# Minibinder variants against 4-oxalocrotonate tautomerase

Target, bacterial 4-oxalocrotonate tautomerase: MPEVIVNMVAGRTDDQKKGMMFDITQALVKNLGVDAEVVTVQINEAPLTHKMKGGKTFLERKAAAK

Starting binder: LSFELVFALSGDGTASVEADGNTVIVRAEAGDDSLEIIVRYDDDNLLIIINGDGIPDDLPLTVRIIVYQDEDGNLQADVTLN

Predicted structure:
Amino acid sequence: MPEVIVNMVAGRTDDQKKGMMFDITQALVKNLGVDAEVVTVQINEAPLTHKMKGGKTFLERKAAAK
Amino acid sequence: LSFELVFALSGDGTASVEADGNTVIVRAEAGDDSLEIIVRYDDDNLLIIINGDGIPDDLPLTVRIIVYQDEDGNLQADVTLN
């Protein structure tokens, strides 16, 4: 029974996240030949201030990106 | 068990695979984008964890990952960057 967990920072729309979860489900249905009902996809979002890389929050990293 | 995952990353990148029995970890980095995929297959339970630090793909680098069980039942992965 496939279980997929996606960890990402917040900022995507609900439609983008739903589309991503649907696409992941369909990829597993196609490649594993399973029923979509047995596939679970969960998104865990972190606020931009709650995820850090290289000593900077993702909020700080976005502010630096031009 | 055999399946393929395809991801798109920005720019040129590197990838690595770590395999240990029932678990495979694939890591790919391209510029400021990073992707980590942890696959565990145990007793008909398939768990896939996708950790993405990256920005959505605007560039034509494709990461193709084939996950399968070898003859001994151990999980393996082959990674191709195009």
């Amino acid at each position: 029974m496939p279980e997929v967990i996606v960890n990402m920072v917040a900022g995507r729309t609900d439609d983008q996240k739903k589309g991503m979860m649907f696409d992941i489900t369909q990829a597993l249905v196609k490649n594993l030949g399973v029923d979509a009902e047995v596939v679970t996809v969960q998104i865990n979002e972190a606020p931009l201030t709650h995820k850090m890389k290289g000593g900077k929050t993702f909020l700080e990293r976005k502010a630096a990106a031009k | 068990l055999s399946f393929e995952l395809v991801f798109a990353l920005s720019g040129d990148g590197t990838a690595s695979v770590e395999a240990d029995g029932n678990t495979v970890i694939v890591r790919a980095e391209a510029g400021d984008d990073s992707l980590e995929i942890i696959v565990r297959y145990d007793d008909d339970n398939l768990l896939i964890i996708i950790n993405g630090d990256g920005i959505p793909d605007d560039l034509p680098l494709t990461v193709r990952i084939i996950v399968y069980q070898d003859e001994d039942g151990n999980l393996q992965a082959d990674v191709t960057l195009n």

All structures here were computed, so every effect on binding is a prediction and not a measurement.

## The first strand and the pairing strand

With E4S, predicted binding came out about equal to that of the starting binder, which remained the parent sequence. Binder Glu4, in the first strand, only grazed target Asn31, and serine made similarly faint contact with target Ala27 and Asn31. Binder Leu1 also settled against target Leu32, with no evident benefit.

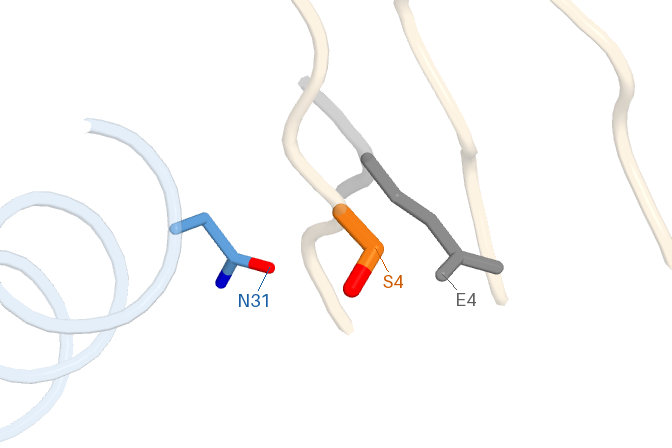
E4S beside target Asn31, with the old side chain in gray, the new one in orange and the target in blue. The close-ups each come from a single predicted structure, whose polar contacts are dashed; a bond that most other predictions lack is treated as absent in the text.

The replacement I49S was predicted to be severely detrimental to binding. Binder Ile49 lay in the strand that paired, backbone to backbone, with the target's strand, although it only brushed target Ile5 and Asn7. With serine, the binder could not be placed reliably. I suspect isoleucine mattered for the shape of the strand, since β-branched residues favor an extended backbone.

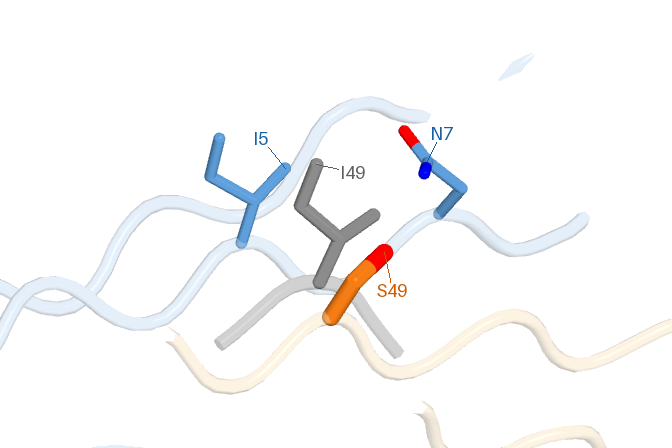
I49S with target Ile5 and Asn7.

Carrying N51R, the binder was expected to fall far short of the parent sequence. Binder Asn51, farther along the pairing strand, hydrogen-bonded to target Asn7, whereas the arginine candidate gave no dependable complex. A long, charged side chain probably could not reproduce that short polar link.

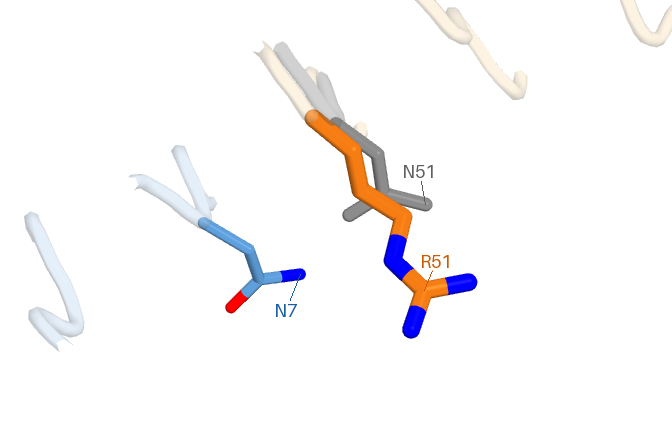
N51R with target Asn7.

## Around the margins of the interface

With I66R, modelled binding came out stronger, and this candidate became the parent sequence. Position 66 lay in the binder's sixth strand, where neither isoleucine nor arginine touched the target consistently. The contacts did not explain the gain.

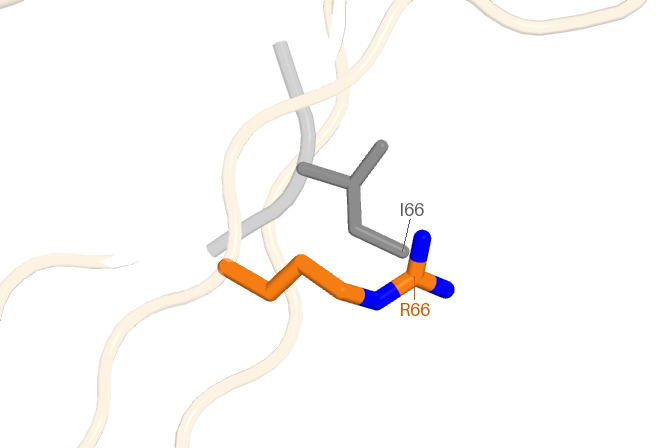
I66R, with no target residue near enough to draw.

Applied to this new parent, L5F was predicted to hurt binding. Binder Leu5, in the first strand, lightly touched Ala27 on the target's helix, while phenylalanine found no lasting contact. The rigid ring may have fitted that space less well than leucine.

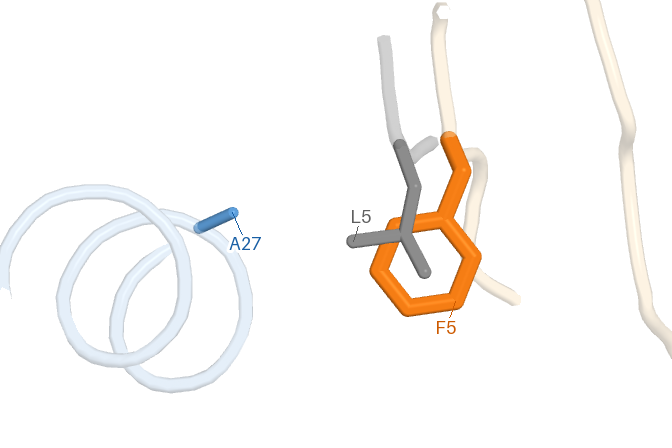
L5F with target Ala27.

The candidate carrying E71D was expected to track the parent sequence closely. Neither acid made persistent contact with the target from this binder loop, so shortening the side chain while keeping its charge presumably changed little. It was not carried forward.

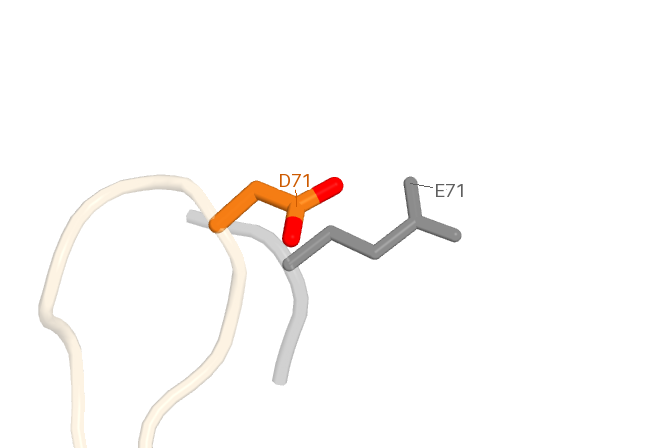
E71D, with no target residue within drawing range.

## The shared sheet and the adjoining helix

With I50D, computed binding came out far weaker than for the parent sequence. Binder Ile50 had made backbone hydrogen bonds to target Ile5 and Asn7 and rested against Val6. With aspartate the binder shifted, keeping the Asn7 bond but losing those links to Ile5 and Val6. Asp50 instead met target Met8, formed a salt bridge with Arg12 and hydrogen-bonded to Lys51.

Elsewhere, binder Phe3 left target Leu28 and Asn31, and binder Leu46 moved from target Pro2 to Val4. The new polar contacts, including a salt bridge from binder Glu36 to target Lys53, apparently could not repay the lost pairing and hydrophobic packing.

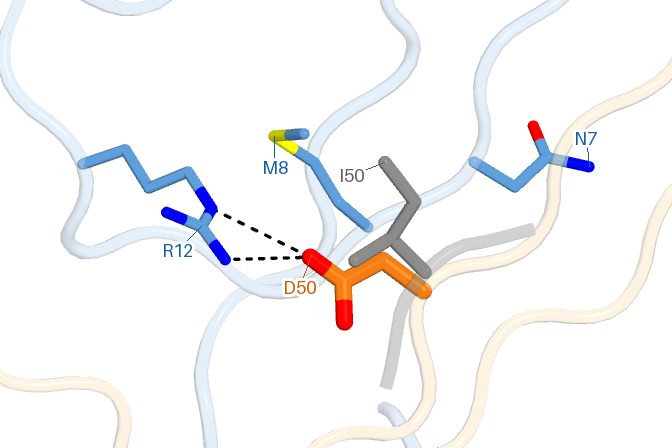
I50D with target Asn7, Met8 and Arg12, the old binder superimposed on the new pose.

F3Q was predicted to be highly damaging to binding. In the parent sequence, the ring of binder Phe3 lay across Leu28, Asn31 and Leu32 of the target's helix. Glutamine left the binding arrangement uncertain, plausibly because a flexible amide is a poor cover for a largely nonpolar patch.

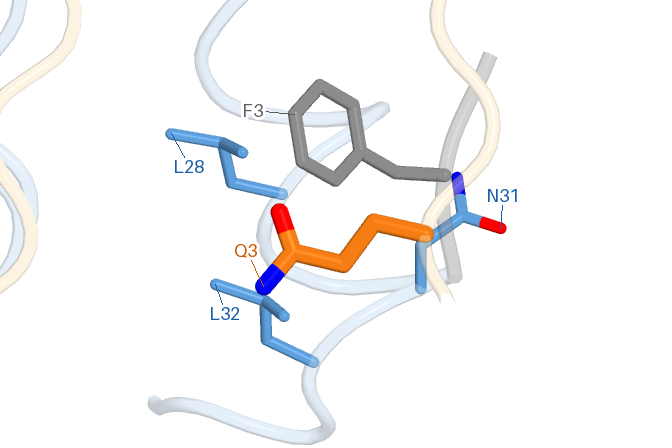
F3Q with target Leu28, Asn31 and Leu32.

With L1Y included, the binder was expected to underperform the parent sequence by a wide margin. Leucine at the binder's N terminus leaned on target Leu32, and so did tyrosine. The contacts offered no reason for so large a drop.

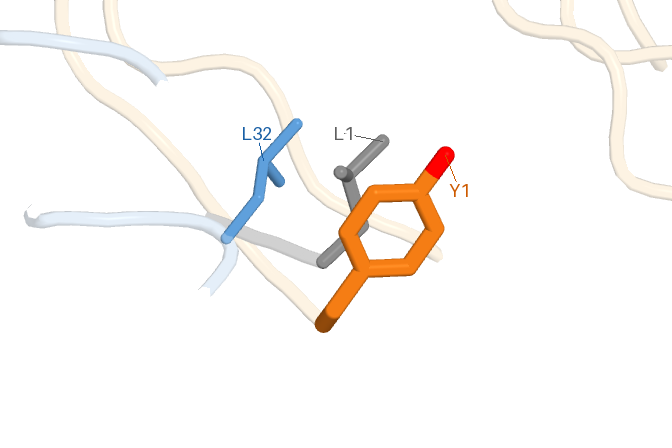
L1Y with target Leu32.

With I49T, predicted binding came out about level with the parent sequence, which was retained. Threonine skimmed target Ile5 and Asn7 just as isoleucine had. The comparison with serine was instructive: both carry a hydroxyl, but only threonine shares isoleucine's β-branch. That suggested binder position 49 depended more on strand-favoring shape than on being strongly hydrophobic.

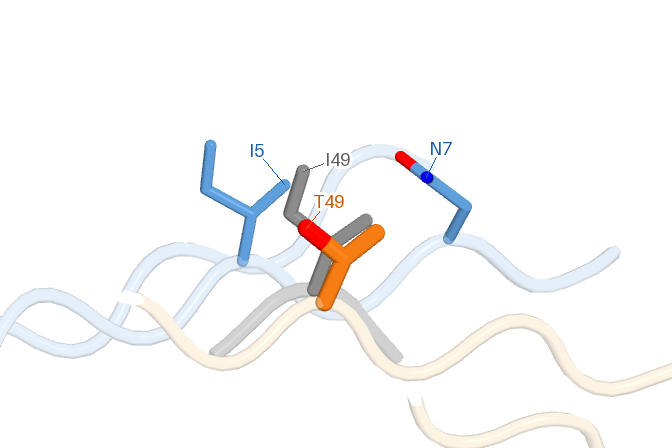
I49T with target Ile5 and Asn7.

The replacement L1S was predicted to be detrimental to binding. Serine gave up the contact between binder Leu1 and target Leu32 and found no stable substitute. Taken with the tyrosine candidate, this pointed to a preference for a medium-sized aliphatic side chain at the terminus.

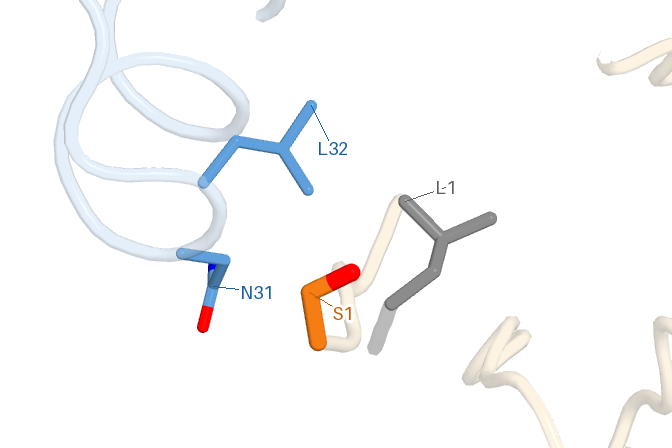
L1S with target Asn31 and Leu32.

Once it carried L46Q, the binder was expected to lag far behind the parent sequence. Binder Leu46, near the start of the pairing strand, sat against target Pro2 and shared a backbone hydrogen bond with target Glu3. No convincing complex emerged with glutamine. Since glutamine offers the same backbone groups, the likelier cause was the loss of leucine's nonpolar packing.

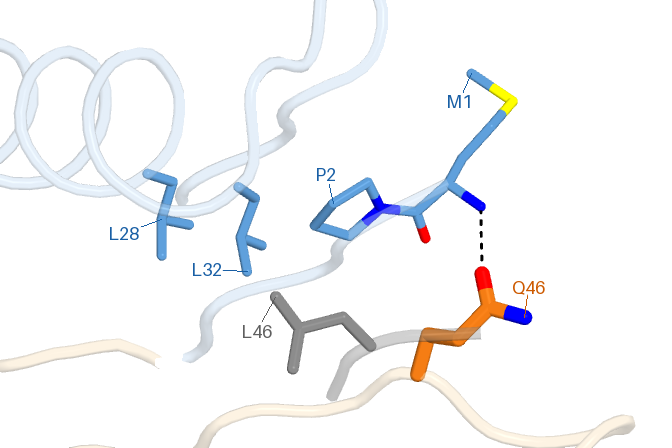
L46Q with target Met1, Pro2, Leu28 and Leu32.

## The pairing strand and its neighbors

With G52Y, modelled binding came out stronger, and the replacement joined I66R in the parent sequence. Binder Gly52, at the far end of the pairing strand, had contributed a backbone hydrogen bond to target Asn7. Tyrosine kept it and also reached target Arg12 and Met20, while binder Leu5 gained contact with target Ile24. An aromatic ring suits both methionine and the long side chain of arginine, so the gain probably came from covering more surface with the pairing intact.

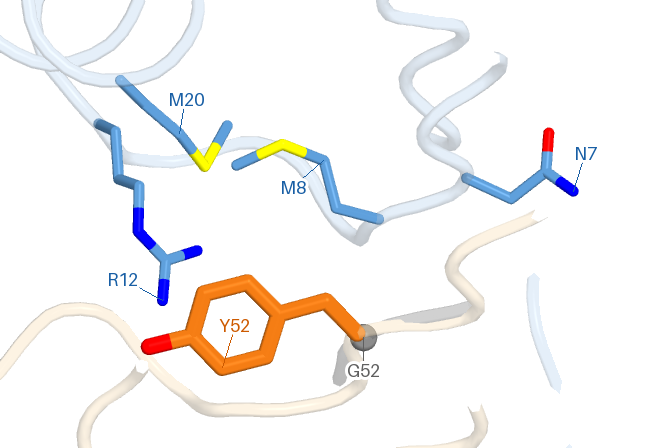
G52Y with target Asn7, Met8, Arg12 and Met20.

I37V was predicted to be neutral for binding and was not kept. In the binder's fourth strand, neither residue engaged the target steadily. Valine is also hydrophobic and β-branched, so it likely served the fold much as isoleucine had.

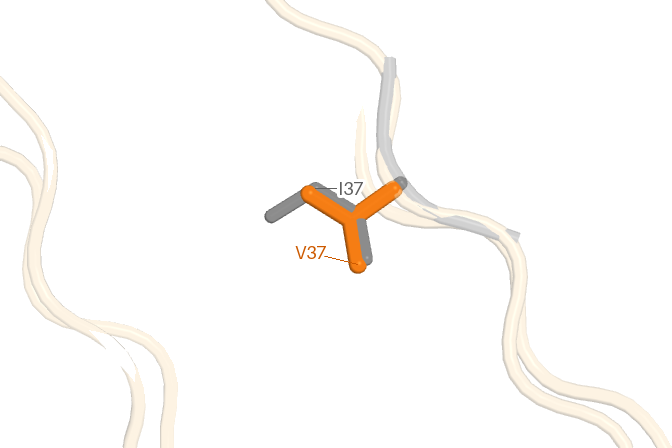
I37V, with no target residue close enough to show.

The candidate carrying L5Y was expected to bind less well than the parent sequence. Tyrosine preserved the contact of binder Leu5 with target Ile24, but binder Tyr52 lost its hold on target Met20. Both rings tried at position 5 had now fared worse than leucine, suggesting that extra bulk there disturbed the surrounding packing.

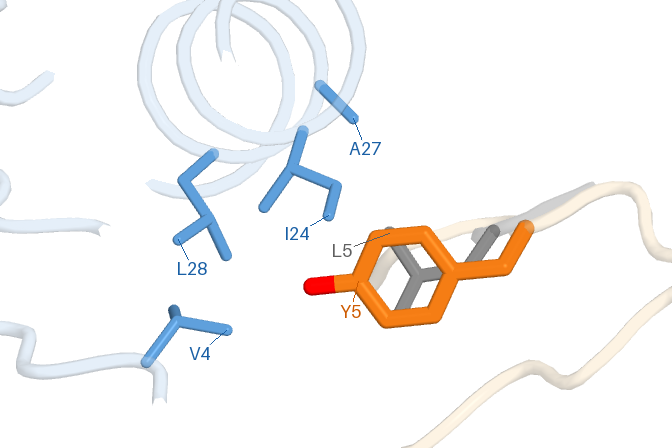
L5Y with target Val4, Ile24, Ala27 and Leu28.

With I48Y, computed binding came out much weaker. Locally little changed: like binder Ile48 in the middle of the pairing strand, tyrosine made backbone hydrogen bonds to target Glu3 and Ile5 and lay against Val4 and Leu28. The losses appeared at the strand's ends, where binder Leu46 left target Pro2 and binder Tyr52 left target Arg12 and Met20. My reading is that the larger side chain acted as a wedge and kept both ends from seating.

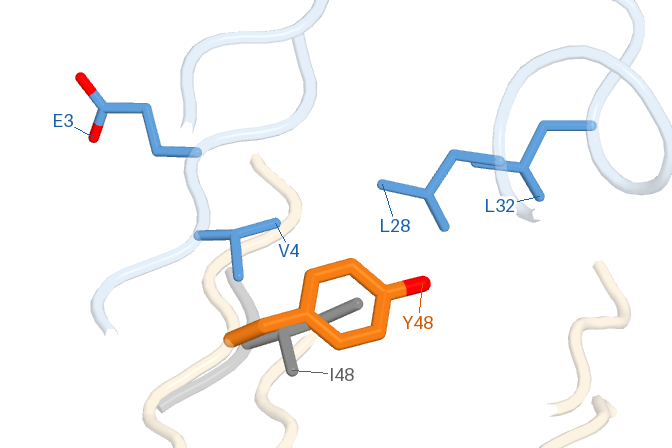
I48Y with target Glu3, Val4, Leu28 and Leu32.

## The loop beyond the pairing strand

Applied to the parent sequence, P56A was predicted to benefit binding, and it was kept. Binder Pro56 had rested on Gly11 and Arg12 of the target, whereas alanine only grazed Arg12. Binder Asp53 gained a hydrogen bond to the backbone of target Val9, although binder Asp44 lost its backbone bond to target Met1 and binder Tyr52 moved off target Arg12. Removing proline's constraint may have let the loop settle more favorably, but such a mixed exchange left the cause uncertain.

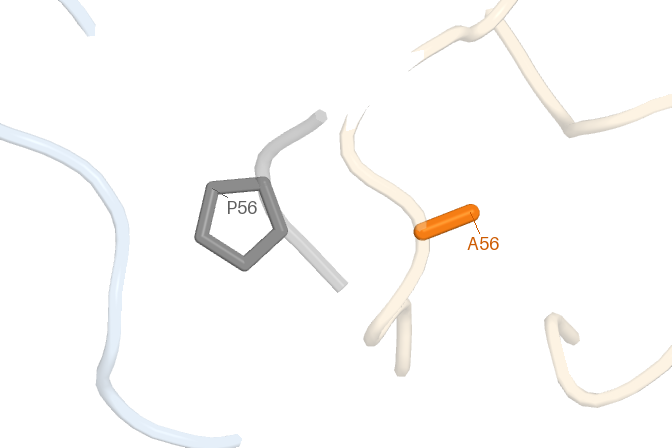
P56A, with the old binder superimposed on the new pose and no target residue near enough to draw.

## The whole interface

The best candidate combined I66R, G52Y and P56A. Its predicted binding was far better than that of the starting binder, and its interface was modelled with confidence.

Final sequence: LSFELVFALSGDGTASVEADGNTVIVRAEAGDDSLEIIVRYDDDNLLIIINYDGIADDLPLTVRIRVYQDEDGNLQADVTLN

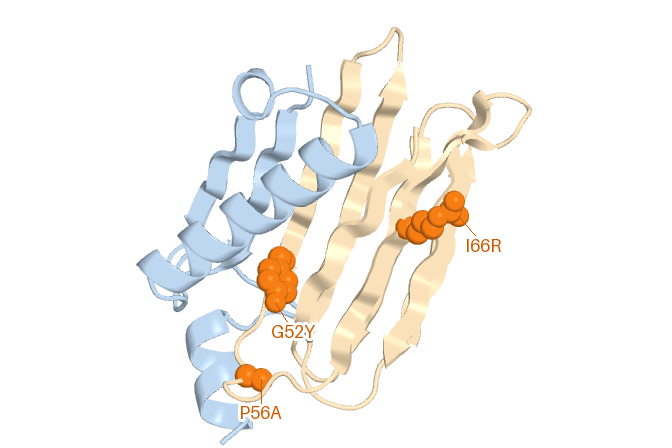
The final complex, with the target in pale blue, the binder in pale orange and the side chains that differ from the start as orange spheres.

The predictions favored a binder that extended the target's sheet, with the backbones of binder Leu46, Ile48, Ile50 and Tyr52 pairing along target Glu3, Ile5 and Asn7. Aliphatic side chains at binder positions 46, 48 and 50 suited the nonpolar surface of target Pro2, Val4, Val6 and Leu28. The same strand did best with a β-branched residue at 49, a short amide at 51 facing target Asn7, and a ring at 52 reaching target Met20.

Against the target's helix, the models favored binder Leu1, Phe3 and Leu5, which together covered target Ile24, Leu28, Asn31 and Leu32. Alanine was preferred to proline at binder position 56, and arginine to isoleucine at 66, the latter for no visible reason. The final model also had salt bridges from binder Asp53 and Asp32 to target Lys51 and Arg61, respectively, and packing by binder Phe7 and Ile55, though no candidate tested these positions.

What the predictions disfavored was a polar or charged side chain at binder positions 1, 3, 46 or 50, serine at 49, arginine at 51, and a ring in place of the aliphatic residues at 1, 5 or 48. At the interface, added bulk was favored only at position 52, where there had been no side chain at all.